# Designing a minibinder against a SWIM-type domain protein

The surface covered by the binder was a stretch of β-sheet, with its adjoining loops and a piece of helix, on a SWIM-type domain-containing protein from Thermofilaceae. The binder was a 78-residue minibinder that presented its own strands to this surface.

Target sequence: MARARSEESRLAWALVRCALYGYCSDKLTEEHGDLLEALSELQASFPDKPAEWFYRATYRLLAGKVERVGNEHWLVKGLAELGDTYPWYNVWVSDGRYRCDCVFRAYGYVRRARICSHIATVMLYRRQLRLRA

Starting binder sequence: MSEEEFLRRLRKKLRELAEKIAKELGGRVVAGLLIILTEYYVFSLVIEDDKGMPYFYVFIIYGLDDIKLYFVTRFRLQ

Co-folded model of the target and the binder:
Amino acid sequence: MARARSEESRLAWALVRCALYGYCSDKLTEEHGDLLEALSELQASFPDKPAEWFYRATYRLLAGKVERVGNEHWLVKGLAELGDTYPWYNVWVSDGRYRCDCVFRAYGYVRRARICSHIATVMLYRRQLRLRA
Amino acid sequence: MSEEEFLRRLRKKLRELAEKIAKELGGRVVAGLLIILTEYYVFSLVIEDDKGMPYFYVFIIYGLDDIKLYFVTRFRLQ
């Protein structure tokens, strides 16, 4: 059974294994050094997040799209293969905290602060851009 | 004008906007969320048309008379 965007899924997992566990190849390091560094920085900031959280964020970045709308506001493309039911998600910063409207859409209101993979995607996106500047 | 008064007027305007769009589509407002940011506001809106087709709207708001549709897209059906 072929998975949609299987090339991006394999690459995303390879990047996560490299950044989190040190299973790296020379090709991966040469071609994706900035993203690997961004992943390592994110892991240092969120050491208790499971590998799947980093995988989903990396996959969203590779196979999807992040659009910066403003200084503290991004749109993250929904990907049906990751269980998204909406075409885009708002991610923003308020009072120094990342928010995403995915929790609101699922429960009708924000029940508790949760750092979802949509937020993780924005965090990776921003770190990668900073490293490439 | 105080920020509380501004937001009250804005929410009223956005409710009216949402109902106008729903009426034009022959449908209903499913969900609306006002996001408050430092430099502007965001109104995220989902409306179903008369056939139950959901539409996702994002409005960027700089003031009571400066509400801009950033984009709209249909979703769910293939």

The target's strands displayed nonpolar and aromatic side chains (Val69, His73, Leu75, Trp88, Trp92) alongside the polar Glu67 and Asn90. One target loop carried Asn71 and Glu72, another carried Thr85, Tyr86 and Pro87, and the helical part supplied Asp101, Phe104 and Arg105.

All structures and binding changes described here were computed by a predictive model, not measured. Each design made substitutions in the template, meaning the best binder up to that point, and was compared with it.

## Design 1: V42L and S44T

V42L with S44T scored far below the starting template. Both positions lay in the binder's second strand. Leu42 kept valine's contact with target His73 and also reached Asn90, but Thr44 lost the hydrogen bonds that serine had made to target Asn90 and Arg105. Binder Ile35 also came away from Asn90. The lost bonds may have outweighed the added packing.

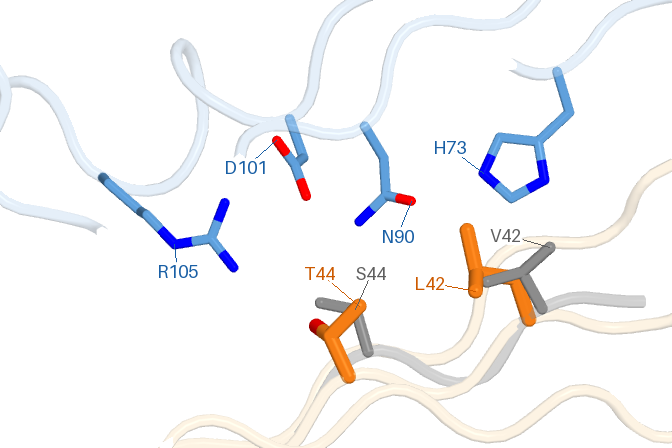
V42L and S44T beside target His73, Asn90, Asp101 and Arg105, with old side chains in gray, new ones in orange and target residues in blue. Dashes in these pictures mark polar contacts in a single prediction; the discussion ignores those that don't recur across predictions.

## Design 2: I35L and Y40L

Predicted binding was much weaker with I35L and Y40L, and the binder could not be placed reliably. In the template, first-strand Ile35 lay against target Asn90 and Trp92, while loop residue Tyr40 hydrogen-bonded to target His73 and the Gly70 backbone. A leucine side chain cannot form such bonds, although the altered branching at position 35 may also have mattered.

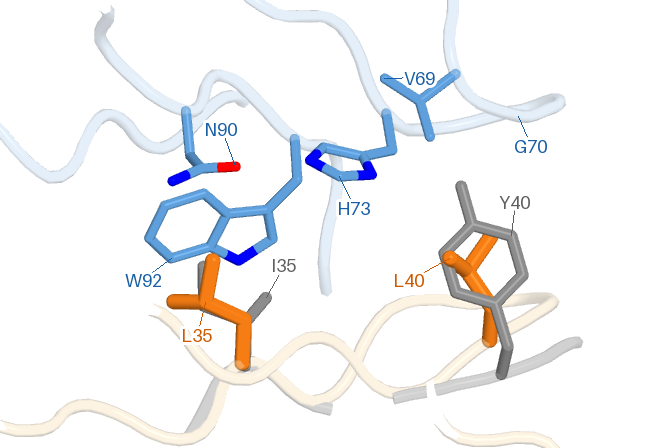
I35L and Y40L overlaid on the template's pose, with target Val69, Gly70, His73, Asn90 and Trp92.

## Design 3: T38S and V42G

The pair T38S and V42G fell far below the template and left the binding geometry uncertain. Binder Thr38, in a loop, had only grazed target Glu72, whereas Val42 had rested on target His73. Glycine has no side chain and tends to destabilize strands, which made it the likelier cause.

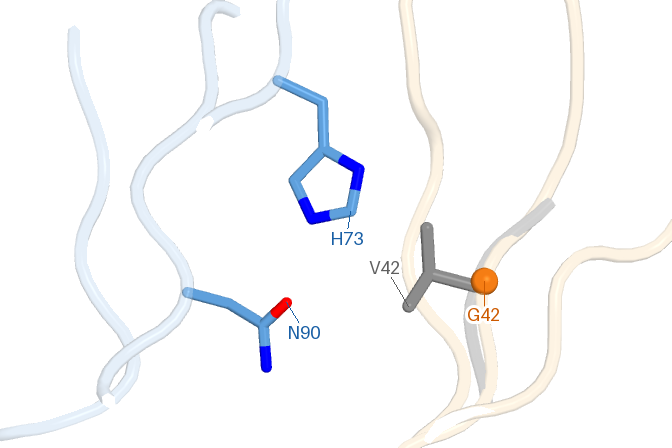
V42G overlaid on the template's pose, with target His73 and Asn90.

## Design 4: G32L and F75V

G32L and F75V greatly weakened predicted binding, and no dependable complex emerged. Phe75, in the binder's fourth strand, had covered target Thr85, Tyr86 and Pro87, a span probably too wide for valine. Leucine also added bulk to the first strand, where Gly32 had just brushed target Phe104. Either change could have been responsible.

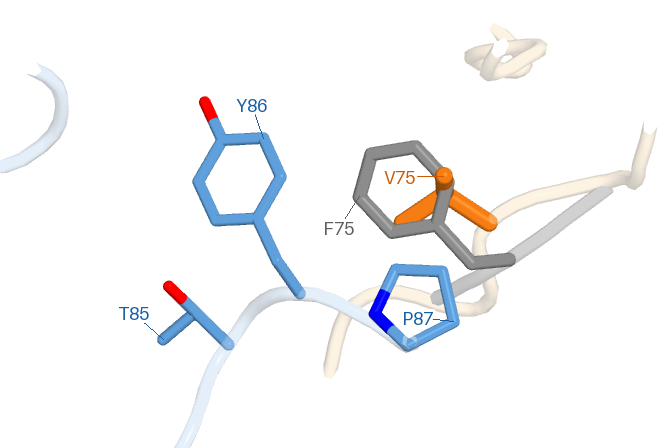
F75V overlaid on the template's pose, with target Thr85, Tyr86 and Pro87.

## Design 5: I36Q and S44Q

With I36Q and S44Q, the design scored far below the template. Binder Gln44 preserved serine's hydrogen bonds to target Asn90 and Arg105, and first-strand position 36 merely traded a faint contact with target Ser94 for one with Trp92. Binder Glu39 lost its hydrogen bond to target Asn71, while binder Leu77 gained contact with target Tyr86. These modest changes did not explain so large a drop.

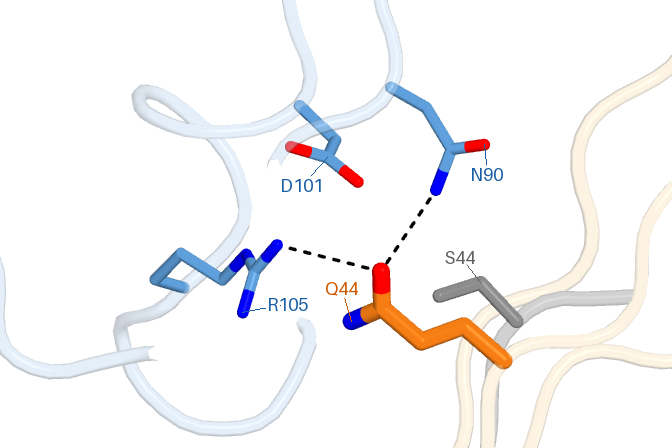
S44Q with target Asn90, Asp101 and Arg105.

## Design 6: I35T

I35T alone made predicted binding much weaker, with no trustworthy placement of the binder. Threonine retains isoleucine's β-branch but is smaller and carries a hydroxyl. The result suggested that this position needed nonpolar bulk against target Trp92 and Asn90.

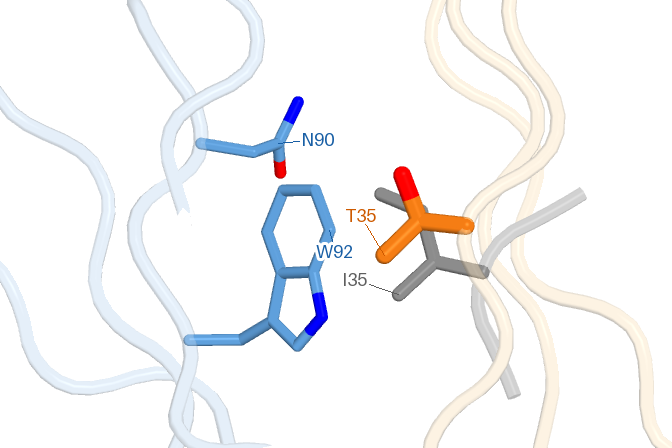
I35T with target Asn90 and Trp92.

## Design 7: E39V and V42I

Combining E39V with V42I put the design far below the template, and its docking was unresolved. Valine could not reproduce the side-chain hydrogen bond from binder loop residue Glu39 to target Asn71, and isoleucine enlarged the side chain facing target His73. Their effects could not be separated.

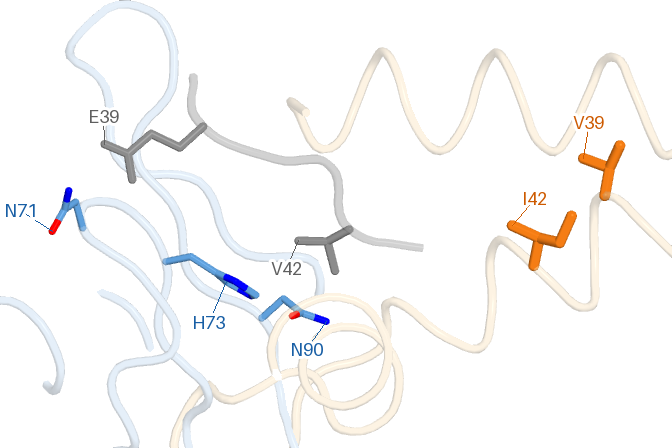
E39V and V42I overlaid on the template's pose, with target Asn71, His73 and Asn90.

## Design 8: V42F

V42F scored above the template and was carried forward. Where valine had reached only target His73, the phenyl ring also met Val69, Leu75 and Asn90. Binder Tyr40 gained contact with target Val69, and binder Glu39 added a hydrogen bond to the target Asn71 backbone. Broader coverage of the sheet apparently outweighed the loss of the bond between binder Ser44 and target Arg105.

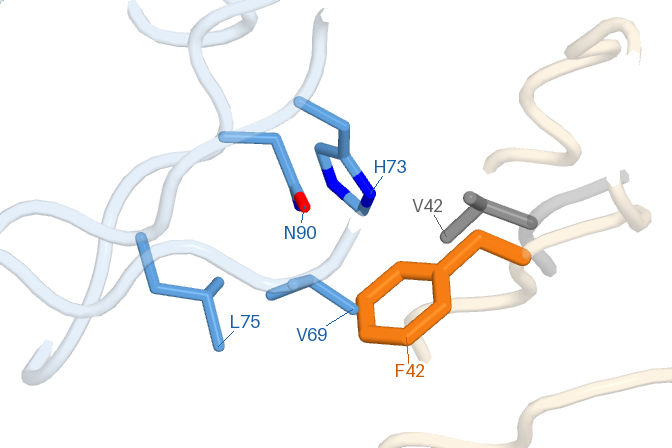
V42F with target Val69, His73, Leu75 and Asn90.

## Design 9: F42I and L77E

F42I together with L77E gave much weaker predicted binding than the new template, and the model settled on no clear arrangement. Isoleucine probably could not match the ring's reach across the target sheet. Glutamate, meanwhile, put a charge where binder loop residue Leu77 had leaned on target Thr85, another possible cost.

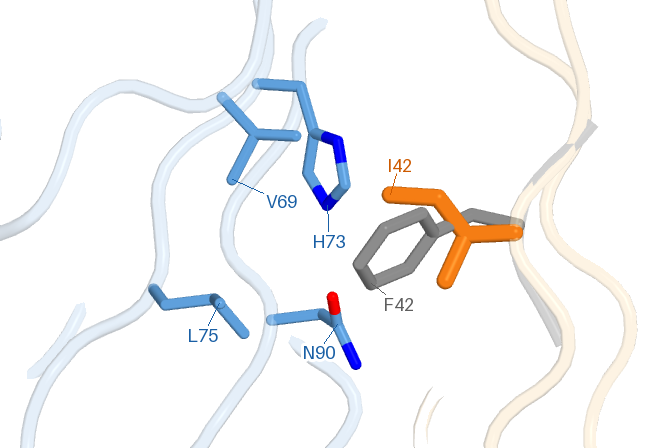
F42I overlaid on the template's pose, with target Val69, His73, Leu75 and Asn90.

## Design 10: Y70F

The single substitution Y70F scored below the template. Removing the hydroxyl from this fourth-strand residue eliminated its hydrogen bond to target Glu67, and the ring kept contact with target Val69 but left Leu75. Binder Glu39 also lost its bond to the target Asn71 backbone. The hydroxyl seemed both to supply a polar interaction and to position the ring.

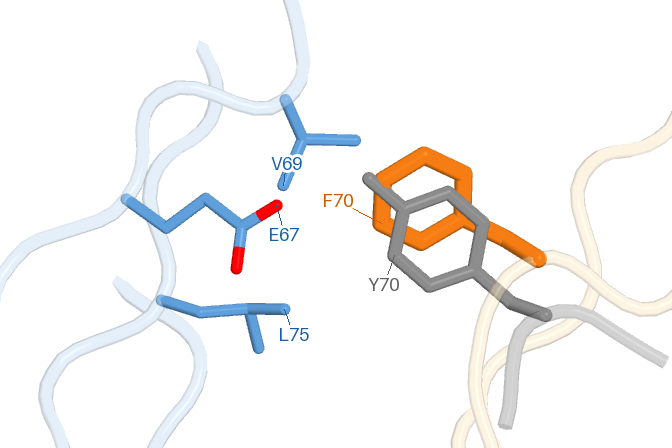
Y70F with target Glu67, Val69 and Leu75.

## Design 11: F71R and L77M

Predicted binding was stronger with F71R and L77M, and both joined Phe42 in the template. In the binder's fourth strand, Phe71 had lain against target Leu75 and Trp88. Arginine stayed on Trp88 and formed a salt bridge with target Glu67, as suits a long side chain with a positive tip. Binder Met77 touched target Thr85 more lightly than leucine had. The salt bridge was a plausible source of the gain, but neither substitution was tested alone.

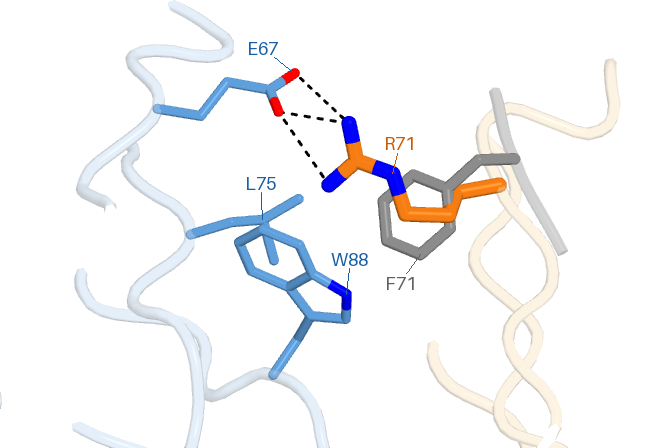
F71R with target Glu67, Leu75 and Trp88.

## Design 12: F42N and R71N

The design carrying F42N and R71N scored far below the template and lacked a reliable bound structure. Short, polar asparagine was probably a poor replacement at both sites, offering neither the broad face of binder Phe42 nor the charge and length that had linked binder Arg71 to target Glu67.

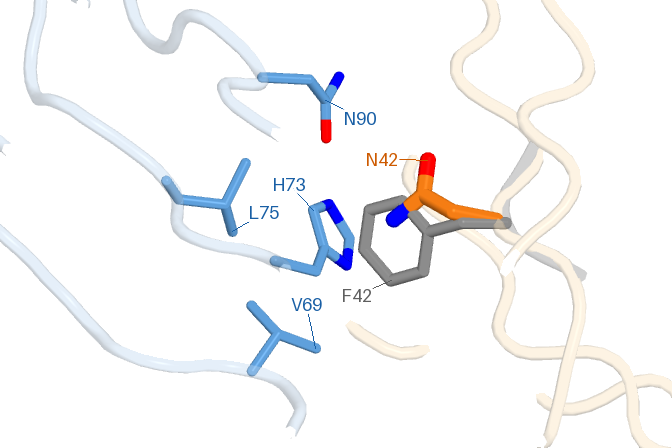
F42N overlaid on the template's pose, with target Val69, His73, Leu75 and Asn90.

## Design 13: Y40T and R71K

Y40T and R71K weakened predicted binding sharply, leaving the binder's position in doubt. Lysine kept the positive charge but lacked arginine's flat guanidinium group, which pairs well with carboxylates and aromatic rings. Threonine was probably too short to reach target Gly70 and His73 as tyrosine had, so the result did not show whether lysine alone was tolerable.

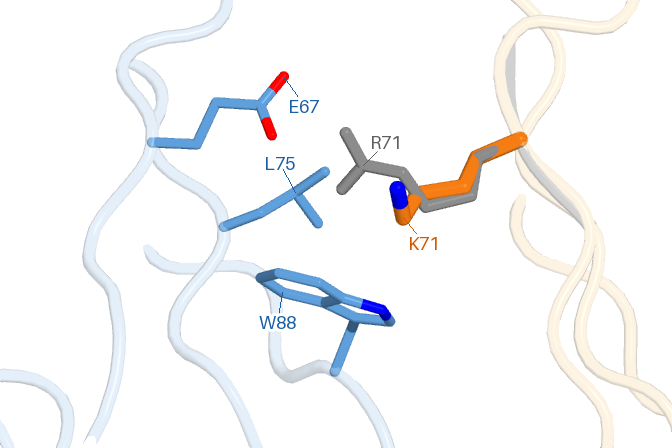
R71K overlaid on the template's pose, with target Glu67, Leu75 and Trp88.

## Design 14: L37F and F75H

L37F with F75H came in below the template. In its binder loop, Phe37 met the same target residues as leucine, His73 and Trp92. Binder His75 held on to target Pro87 but lost Tyr86, perhaps because its ring was smaller and more polar. Elsewhere, binder Phe56 shifted from target Trp88 to Tyr86, and binder Glu39 loosened its hold on target Asn71, so the cost could not be assigned to one site.

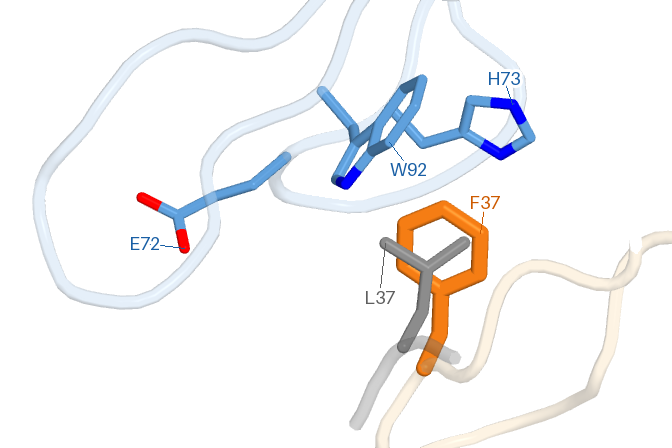
L37F with target Glu72, His73 and Trp92.

## Design 15: I35T and L37Q

After I35T and L37Q, predicted binding was much weaker. Binder Thr35 retained target Trp92 but lost Asn90. Binder Gln37 also stayed on Trp92, exchanging contact with target His73 for hydrogen bonds to the backbone of Glu72 and Val93. Those new bonds did not rescue a design containing I35T, which had already been harmful alone.

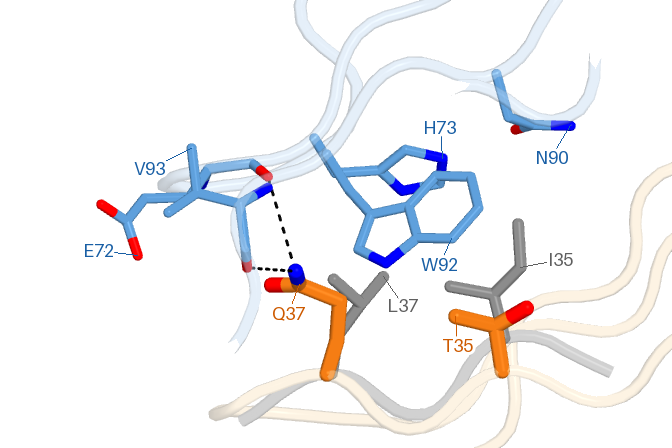
I35T and L37Q with target Glu72, His73, Asn90, Trp92 and Val93.

## Design 16: L33I and F75L

L33I and F75L together scored far below the template. In the binder's first strand, Ile33 kept leucine's contact with target Asp101 but lost Phe104, while binder Leu75 kept target Pro87 but lost Tyr86. Each substitution remained hydrophobic yet gave up an aromatic partner, suggesting that shape and reach mattered as well.

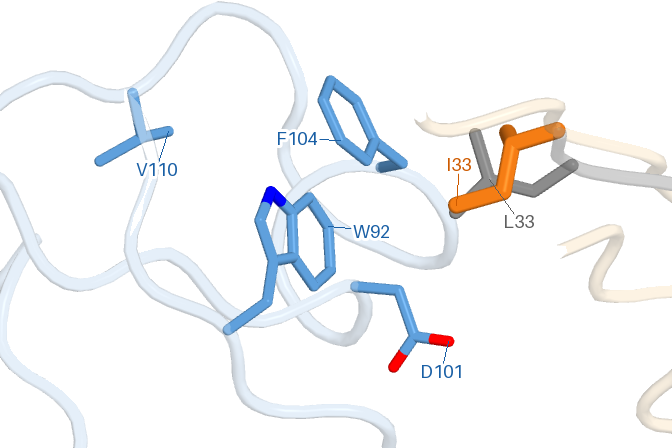
L33I with target Trp92, Asp101, Phe104 and Val110.

## Design 17: T73L

On its own, T73L led to much weaker predicted binding. Thr73, in the binder's fourth strand, had touched target Pro87 and hydrogen-bonded to Trp88. Leucine contacted both but could not make the bond. A small hydroxyl-bearing residue appeared to fit here better than a larger nonpolar one.

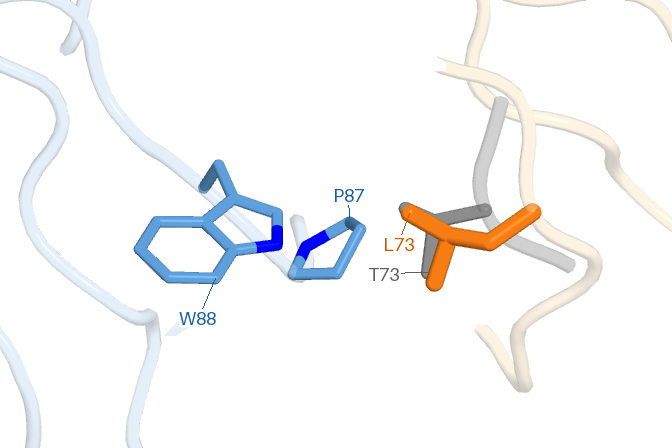
T73L with target Pro87 and Trp88.

## Design 18: F42V and P54S

F42V with P54S scored above the template and replaced it. Restoring valine narrowed the contacts of binder position 42 to target His73, and third-strand position 54 had no persistent target contact as either proline or serine. Binder Tyr70 gained packing against target Glu67, as did binder Arg71 against target Leu75.

The contacts did not readily explain the gain, since phenylalanine had outscored valine earlier. Proline lacks a backbone NH and often distorts strands, so serine may have eased the binder's sheet, but P54S was never tested separately.

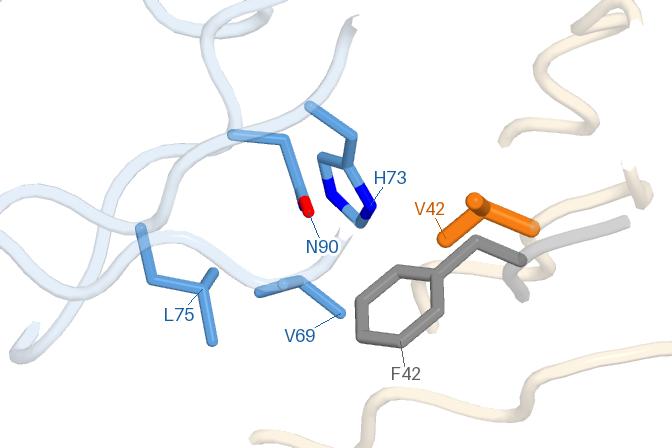
F42V with target Val69, His73, Leu75 and Asn90.

## Design 19: S44A and Y70H

S44A and Y70H produced much weaker predicted binding, and the binder shifted on the target. Binder Ala44 touched target Trp92 but lacked serine's hydrogen bond to Asn90. Binder His70 made no lasting contact where tyrosine had engaged target Glu67, Val69 and Leu75. The hydrogen bonds from binder Glu39 and Tyr40 to target Asn71 and Gly70 also disappeared. Removing polar anchors from separate strands may have let the interface slide.

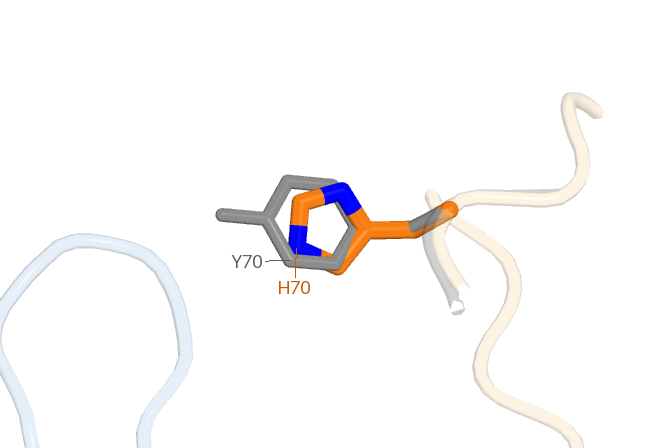
Y70H, with the template binder overlaid on the new pose.

## The final design

Design 18 was the best overall, scoring far above the starting binder with a confidently predicted interface. It carried P54S, F71R and L77M, while position 42 had returned to valine.

Final binder sequence: MSEEEFLRRLRKKLRELAEKIAKELGGRVVAGLLIILTEYYVFSLVIEDDKGMSYFYVFIIYGLDDIKLYRVTRFRMQ

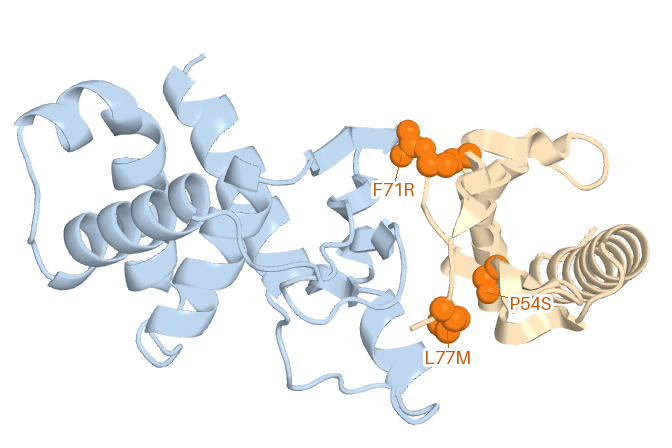
The whole final complex, with the target in pale blue, the binder in pale orange and the side chains changed by P54S, F71R and L77M as orange spheres.

## What this target wanted from a binder

The predictions favored a sheet that combined well-fitted nonpolar side chains with specific polar partners. The clearest evidence came from single substitutions: nonpolar binder Ile35 against target Trp92 and Asn90, the hydroxyl of binder Tyr70 at target Glu67, and small, hydrogen-bonding binder Thr73 at target Trp88.

Paired substitutions gave more tentative support to a long, positive Arg71 in the binder, bridging to target Glu67. They also favored hydrogen bonds from binder Glu39, Tyr40 and Ser44 to target Asn71, His73 and Asn90, respectively. For packing, they favored binder Leu33 on target Phe104, Leu37 on target Trp92, and Phe75 across target Tyr86 and Pro87. Binder position 42 accepted valine or phenylalanine over target His73, and the best design had serine in place of a proline within its third strand.

The predictions argued against making binder position 35 polar, removing the hydroxyls at positions 70 and 73, and, less certainly, shrinking the aromatic side chains at positions 40 and 75. Even chemically conservative substitutions often appeared in poorly scoring designs, so the modelled interface seemed to depend on the exact shape and reach of each side chain.